Designing an antibody against a Cellvibrio protein

The target is a Cellvibrio protein containing a regulator of ribonuclease activity B domain. Its site combines strands, helices and loops, and is rich in aspartate and glutamate.

Target sequence: MEFPNDDDGGLLQMLHEHGIDLTAPMDLEFGVHCPDEATALQIETALQAAGYKAHALYDEGDLEEGEVMTAENEESWPFWAVVVFINMVPEYHEIQRIQAHLNELAGPLGGKSDGWGAVIE

The starting binder is an antibody Fv: VH: QVQLVQSGAEVKKPGASVKVSCKAFGYISTKLRIHWVRQAPGQGLEWVGWIGIIDGDTRYAQKFQGRVTMTRDTSISTAYMELSRLRSDDTAVYYCARPPIPWYLRGRFYWGQGTMVTVSS VL: DIQMTQSPSSVSASVGDRVTIACQASQSIRKRLNWYQQRPGKAPQLLIYKASTLHSGVPSRFSGSGSGTDFTLTINSLQPEDFATYYCQQFKDKSWTFGGGTKLEIK

Folding the sequences together gives this model.
């Protein structure tokens, strides 16, 4: 089974190497990065209205008082996210379509699709 | 539950190179990072760097710049750390470790079992 | 580079004692600090996540506190299985740094 040479193809190859039957449904988690609380709640609502099981999450980050956001401290930035839970056959083009659809719904609100993952037994 | 499995012990001469492998299991994500940490006998823990197992991005501790190369093979979910121009003070147990997916999904800080590298003349 | 200074380097105590281990960062890391327990010949095991969150399966006699630059690991009612070396670790900027370790010896 050959997979495209990109992040989605790479993760699918890795699932295959763990013995996952990629022709059967499995639980996937898709992330959407959001710029602030109000936007995350709007994105959560929009994704739920589109039929997704979506939940807003908040991480206050770890910046000190007065510390400014820079590329060097990105891991400490406060952020909001919406996590989307989907039970699906993990087919490459469908995963691509879902991430594009998440960007379509979240993009006008300032959100961005931010990868996906799965639990492997 | 086993999350990271490393290659076996190595004995090397000064001036040689060593390549240690770390295979990842469990929660898999496009955001997965594998860190490398070493511990010389009777000494503390020293960070070497990290590699993104899906995207191949790397960061090395300044001390190891020019001597360390990290690679991965997504088809077998494996990260590699190669250390060149070995010296006797490179004798250590080399661990791989994974942080959680920071603020999005899940995971814990997990450590591999360690790989003993002995450099002796 | 964020330096982590850990004290004491060793401590000897009896079963039932309360032991406190300190860790100090050279600059604020807020709560991005872990504590690890390492038994001889074993990989480090996560004990405390983000300064104060007890890792799953860790006995409640372990606790962590602190923020910014000063952090403390406390073991209440020391048990024989707590013989180990303890390390703090910062992960604020993805470039991890570890404290020098504290070897805990049971009398």
């Amino acid at each position: 089974m050959e997979f495209p040479n990109d992040d989605d193809g790479g993760l699918l190859q890795m699932l295959h190497e763990h013995g996952i039957d990629l022709t059967a449904p499995m639980d996937l988690e898709f992330g959407v990065h959001c710029p602030d609380e109000a936007t995350a709640l709007q994105i959560e609502t929009a994704l739920q209205a589109a039929g997704y099981k979506a939940h807003a999450l908040y991480d206050e980050g770890d910046l000190e008082e007065g510390e400014v956001m820079t590329a060097e401290n990105e891991e400490s930035w406060p952020f909001w996210a919406v996590v989307v839970f989907i039970n699906m056959v993990p087919e490459y083009h469908e995963i691509q379509r879902i991430q594009a659809h998440l960007n379509e719904l979240a993009g006008p609100l300032g959100g961005k699709s931010d990868g996906w993952g799965a639990v492997i037994e | 539950q086993v999350q990271l499995v490393q290659s076996g012990a190595e004995v090397k001469k000064p001036g040689a190179s060593v390549k240690v492998s770390c295979k990842a299991f469990g929660y898999i994500s496009t955001k997965l990072r594998i860190h490398w940490v070493r511990q010389a006998p009777g000494q503390g823990l020293e960070w070497v760097g990290w590699i993104g197992i899906i995207d191949g991005d790397t960061r090395y501790a300044q001390k190891f710049q020019g001597r360390v190369t990290m690679t991965r093979d997504t088809s077998i979910s494996t990260a590699y750390m190669e250390l060149s121009r070995l010296r006797s003070d490179d004798t250590a147990v080399y661990y791989c470790a994974r942080p959680p997916i920071p603020w999005y999904l899940r995971g814990r800080f997990y450590w591999g079992q360690g790989t003993m590298v002995t450099v002796s003349s | 580079d964020i330096q982590m200074t850990q004290s004491p380097s060793s401590v000897s105590a009896s079963v039932g004692d309360r032991v406190t281990i300190a860790c100090q960062a050279s600059q604020s890391i807020r709560k991005r600090l872990n504590w690890y327990q390492q038994r001889p010949g074993k990989a480090p095991q996560l004990l405390i996540y983000k300064a104060s969150t007890l890792h799953s399966g860790v006995p409640s006699r372990f606790s962590g506190s602190g923020s910014g630059t000063d952090f403390t690991l406390t073991i209440n009612s020391l048990q024989p299985e707590d013989f180990a070396t303890y390390y703090c670790q910062q992960f604020k900027d993805k470039s991890w740094t570890f404290g020098g370790g504290t070897k805990l010896e049971i009398k």

Numbering is sequential along each chain, and binder residues are marked heavy or light. All structures and shifts in binding described here are computed, with no experiment to confirm them.

What happens with heavy I28R/Y104W, in CDR-H1 and CDR-H3? The mutant ranks far worse than the start. Heavy I28 normally nestles against target L11, M14 and I120, while heavy Y104 hydrogen-bonds to target D114. Arginine plausibly suits that greasy patch badly, but the mutant cannot be placed reliably, and neither mutation can be singled out.

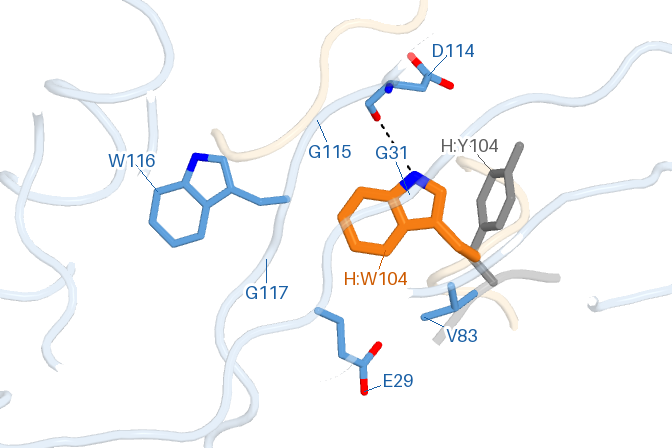
Heavy Y104W near target E29, D114 and W116, with the old side chain gray, the new one orange and target residues blue. Throughout, dashed lines are the polar contacts of just the one model drawn; only those that persist from model to model count as bonds in the text.

How does heavy S29L/light K92N, in CDR-H1 and CDR-L3, fare? Predicted binding is greatly reduced. Heavy S29 only grazes target L11, W116 and G117, and light K92 forms a salt bridge with target E67. Crowding by leucine or loss of the charge could matter, though the mutant's structure is too uncertain to say.

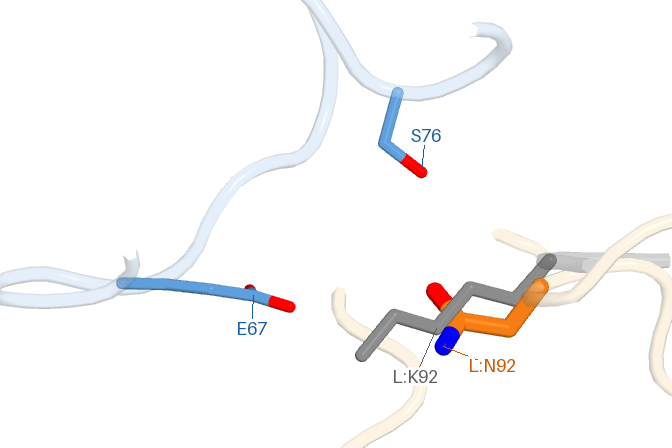
Light K92N, laid onto the earlier pose, with target E67 and S76.

What does light R32H do in CDR-L1? Predicted binding is about unchanged, so the start remains the running best. Arginine makes a salt bridge with target D62 and a hydrogen bond to the backbone of target E75, whereas histidine hydrogen-bonds to D62. Light R30 also replaces light K92 as the partner of target E67, so the rearranged contacts may roughly balance.

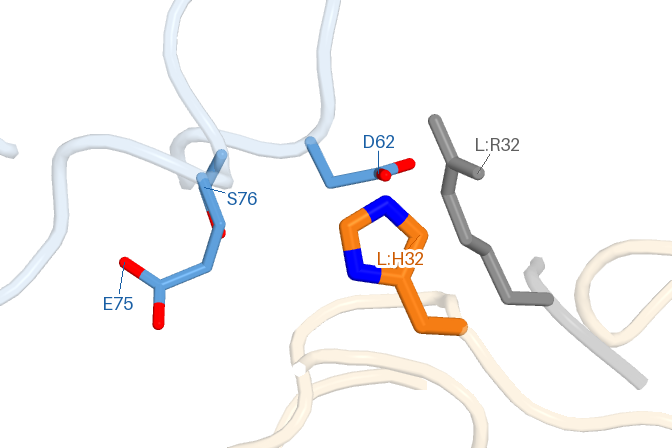
Light R32H with target D62, E75 and S76.

And heavy G26Y, in CDR-H1? It is predicted to weaken binding sharply. The backbone hydrogen bond with target I120 survives, and the ring adds contact with target V119, so the contacts do not explain the drop. Glycine may allow a backbone shape that tyrosine resists.

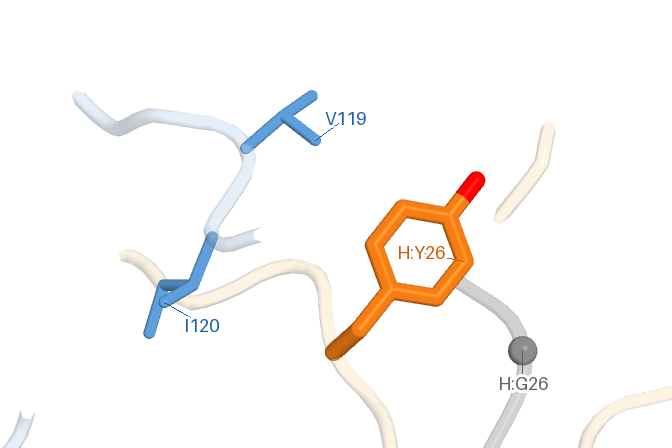
Heavy G26Y beside target V119 and I120, with the old binder laid onto the new pose.

Where does heavy W103K/R106E, in CDR-H3, rank? It ranks far worse. Heavy W103 rests against target F79, and heavy R106 lies at the fringe of target E29. No dependable pose emerges for the mutant, but losing an aromatic contact and placing an acid near another acid are both possible costs.

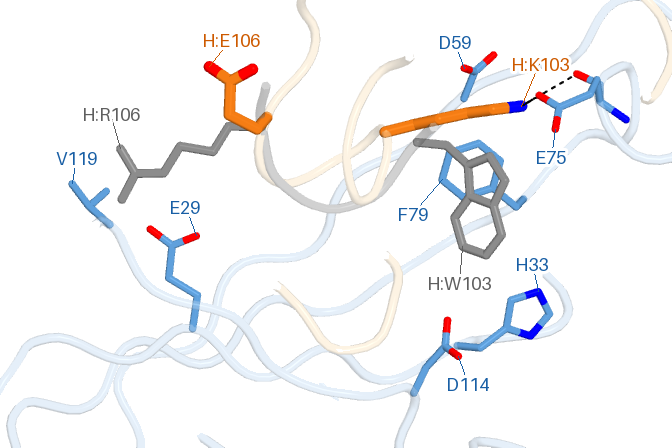
Heavy W103K/R106E with target residues including E29, F79 and D114.

What comes of heavy G26A in CDR-H1? This mutant is a poorer predicted binder. Alanine keeps the backbone hydrogen bond with target I120, leaving no lost contact to blame. That even a methyl group costs something supports the idea that this position depends on glycine's backbone freedom.

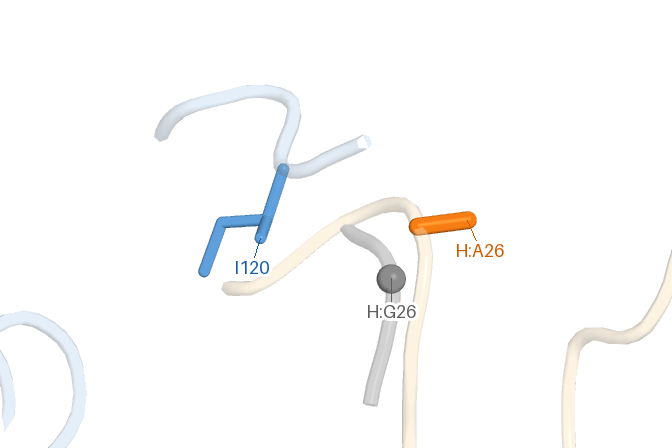
Heavy G26A beside target I120.

How about heavy I28W, in the same loop? It is predicted to diminish binding greatly. Isoleucine fits among target L11, M14 and I120 while its backbone pairs with target A118, and the mutant has no trustworthy placement. Tryptophan is also hydrophobic, so size may be the problem, as it may be for the earlier arginine.

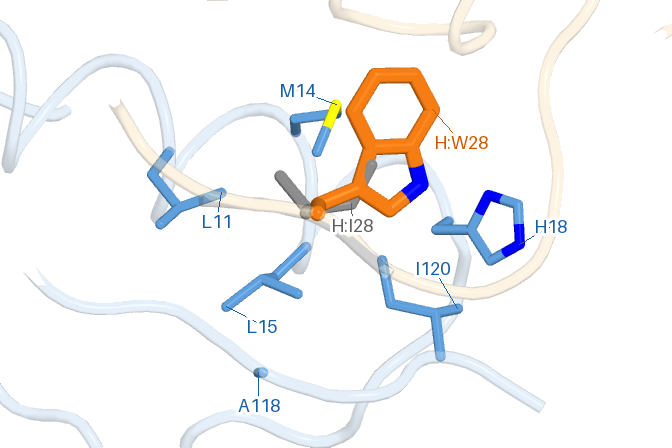
Heavy I28W among target L11, M14, H18, A118 and I120.

Which way does heavy D55Y, in CDR-H2, move things? Predicted binding is reduced. Aspartate hardly reaches target D7, whereas tyrosine lies against it and forms a hydrogen bond. Meanwhile light S28 loses its packing with target E64, and light R30 trades the backbone of target L63 for target E67 and S76. These distant changes may offset the local gain, but the cause is unclear.

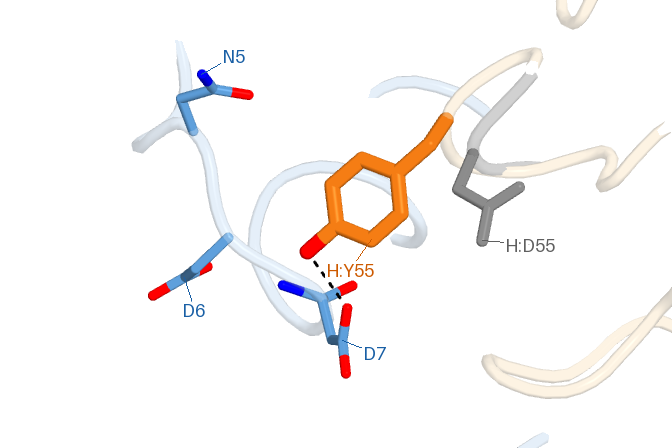
Heavy D55Y near target N5, D6 and D7, with the old binder laid onto the new pose.

What follows from heavy Y27N/T30G in CDR-H1? The result is a far poorer predicted binder. Heavy Y27 covers target G117, A118 and V119, and heavy T30 touches target D7 and L11 while hydrogen-bonding to the backbone of target W116. The mutant's pose is unresolved, but trimming both side chains probably removes support for the loop along this stretch.

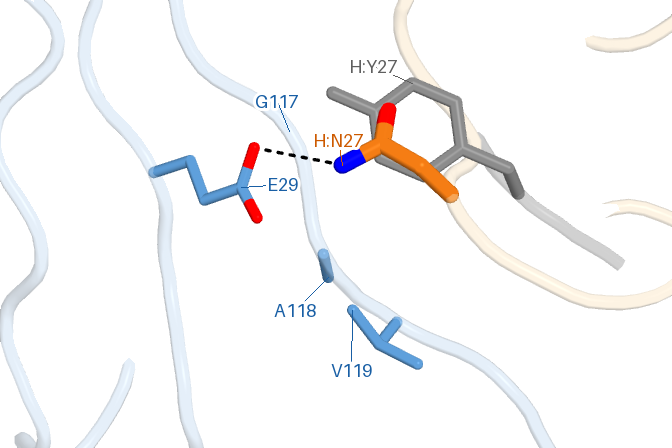
Heavy Y27N with target E29, G117, A118 and V119.

How does heavy K31N, also in CDR-H1, compare? It is predicted to strengthen binding and becomes the running best. Lysine forms a salt bridge with target D114, which asparagine scarcely touches, and the bridge from light K92 to target E67 also disappears. These losses do not account for the improvement.

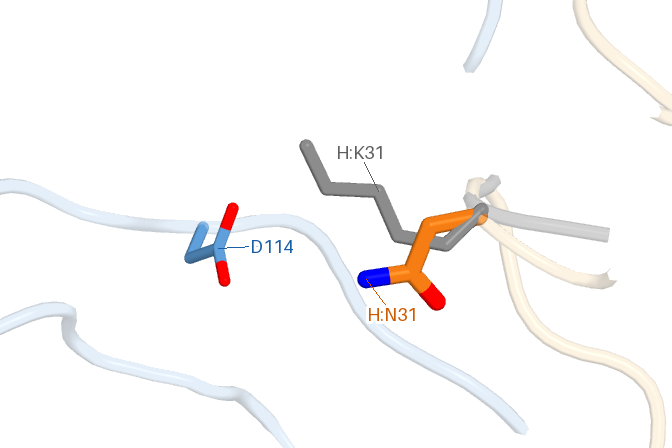
Heavy K31N beside target D114.

What does heavy G26K do on this new background? It ranks worse. The backbone hydrogen bond with target I120 persists, but neighbouring heavy Y27 loses contact with target E29. Small, aromatic and charged replacements all trail glycine, which suggests that having a side chain here is itself the difficulty.

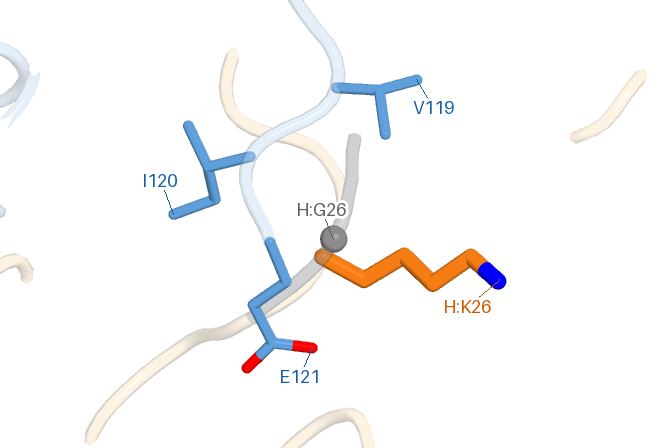
Heavy G26K with target V119, I120 and E121.

What if heavy N31K/light D93S restores the lysine and alters CDR-L3? Predicted binding is improved, and this mutant becomes the running best. Heavy K31 regains its salt bridge with target D114. Light D93 only brushes target E75, whereas serine hydrogen-bonds to target E72. In the framework, heavy K23 gains a salt bridge with target E17, and heavy A24 and F25 engage target H18.

This mutant differs from the start only by light D93S, so that mutation earns the credit for the gain over the start. A neutral hydrogen-bond donor probably suits this cluster of glutamates better than another acid does.

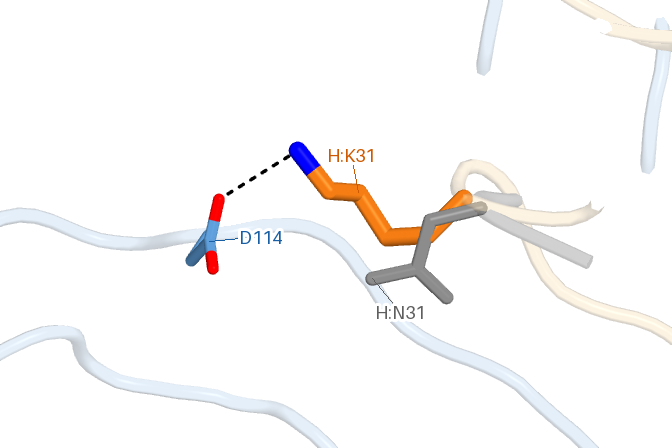
Heavy N31K beside target D114.

What is the effect of heavy I28T/Y104E, in CDR-H1 and CDR-H3? The pair is predicted to boost binding, and both mutations are carried forward. The pose shifts as CDR-H1 slides along the target: the backbone partner of heavy position 28 changes from target A118 to W116, and that of heavy G26 from target I120 to A118. Heavy T28 sits against target L11 and W116, heavy S29 gains a hydrogen bond to target D114, and heavy K23 meets target M14.

Heavy position 104 makes only glancing contact before and after this step. Threonine is compact and favors extended backbones, which may suit the new pairing, but the two mutations' contributions cannot be separated.

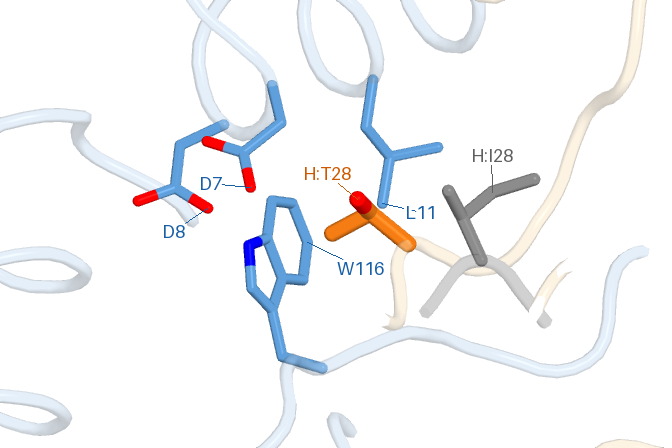
Heavy I28T near target D7, D8, L11 and W116, with the old binder laid onto the new pose.

How does light R30Y/K92Y, in CDR-L1 and CDR-L3, turn out? It is predicted to weaken binding severely. Light R30 lies against target D62 and E64 and bonds to the backbone of target L63, while its replacement finds no lasting contact. Light K92 forms a salt bridge with target E67 and engages target D62, L63 and S76, while tyrosine there merely rests on D62. Heavy R33 also loses its bridge to target E74. The acidic loop seems to prefer positive partners, though each mutation's share is unknown.

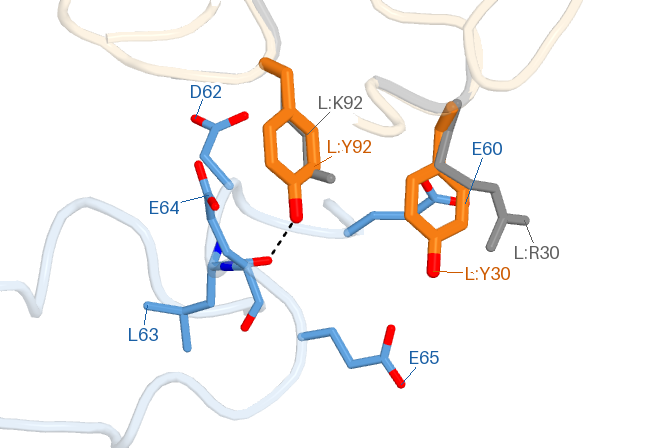
Light R30Y/K92Y near target D62, L63 and E64, with the old binder laid onto the new pose.

What about heavy S29K/light R30Y, in CDR-H1 and CDR-L1? This mutant ranks far worse. It replaces the serine that hydrogen-bonds to target D114 and the arginine that holds target D62, L63 and E64, and it yields no reliable pose. Lysine may be too long for the serine's place, but light R30Y could equally be responsible.

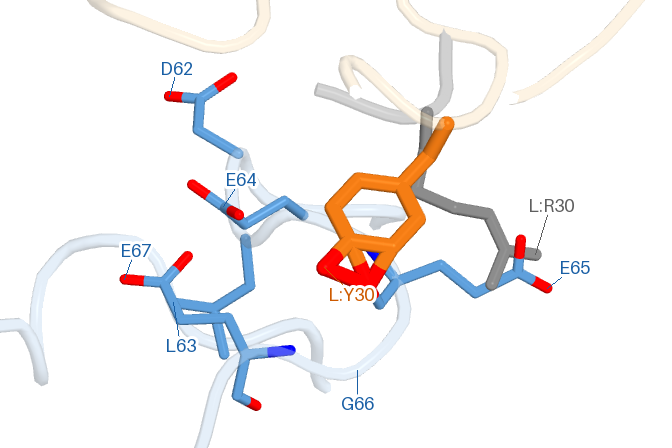
Light R30Y with target D62, L63, E64 and E67.

Where does heavy Y27F, in CDR-H1, land? It ranks about the same, and tyrosine stays. Phenylalanine gives up the hydrogen bond to target E29 and the contact with target A118, yet still lies against target E29 and G117. The ring therefore appears to matter more than its hydroxyl.

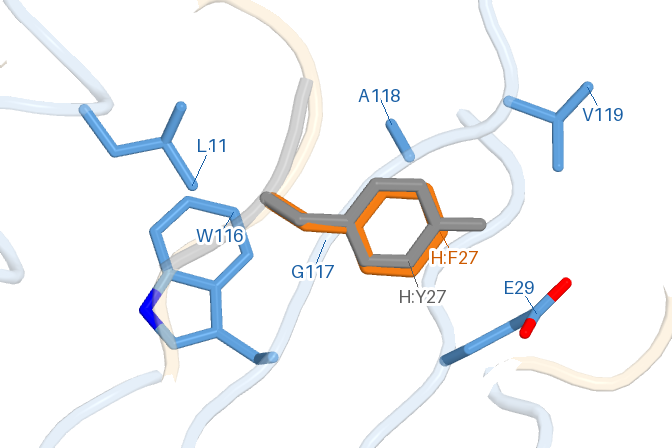
Heavy Y27F with target E29, G117 and A118.

The overall best carries heavy I28T/Y104E and light D93S. It is a far better predicted binder than the start, and its interface is modelled with confidence.

Its sequence is: VH: QVQLVQSGAEVKKPGASVKVSCKAFGYTSTKLRIHWVRQAPGQGLEWVGWIGIIDGDTRYAQKFQGRVTMTRDTSISTAYMELSRLRSDDTAVYYCARPPIPWELRGRFYWGQGTMVTVSS VL: DIQMTQSPSSVSASVGDRVTIACQASQSIRKRLNWYQQRPGKAPQLLIYKASTLHSGVPSRFSGSGSGTDFTLTINSLQPEDFATYYCQQFKSKSWTFGGGTKLEIK

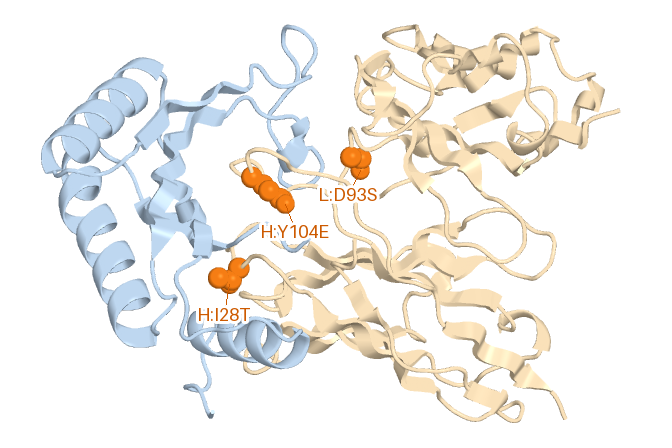
The whole final complex, with the target pale blue, the binder pale orange and side chains that differ from the start as orange spheres.

The predictions favor a CDR-H1 that pairs its backbone with target W116 and A118. That means glycine at heavy 26, an aromatic ring at heavy 27, a compact residue such as threonine at heavy 28, and small hydroxyl side chains at heavy 29 and 30 to meet target D114. Beside them, heavy W103 spreads across target E29 to G31 and D114 to W116. Along the acidic stretch from target D59 to E75, the predictions favor positive side chains at light 30 and 92, arginine or histidine at light 32, and neutral serine over aspartate at light 93.

They disfavor a side chain at heavy 26, a bulky one at heavy 28 and tyrosine at heavy 55. On the weaker evidence of paired mutations, they also argue against enlarging heavy 29, removing the rings at heavy 27 and 103, or stripping positive charge from the light-chain loops.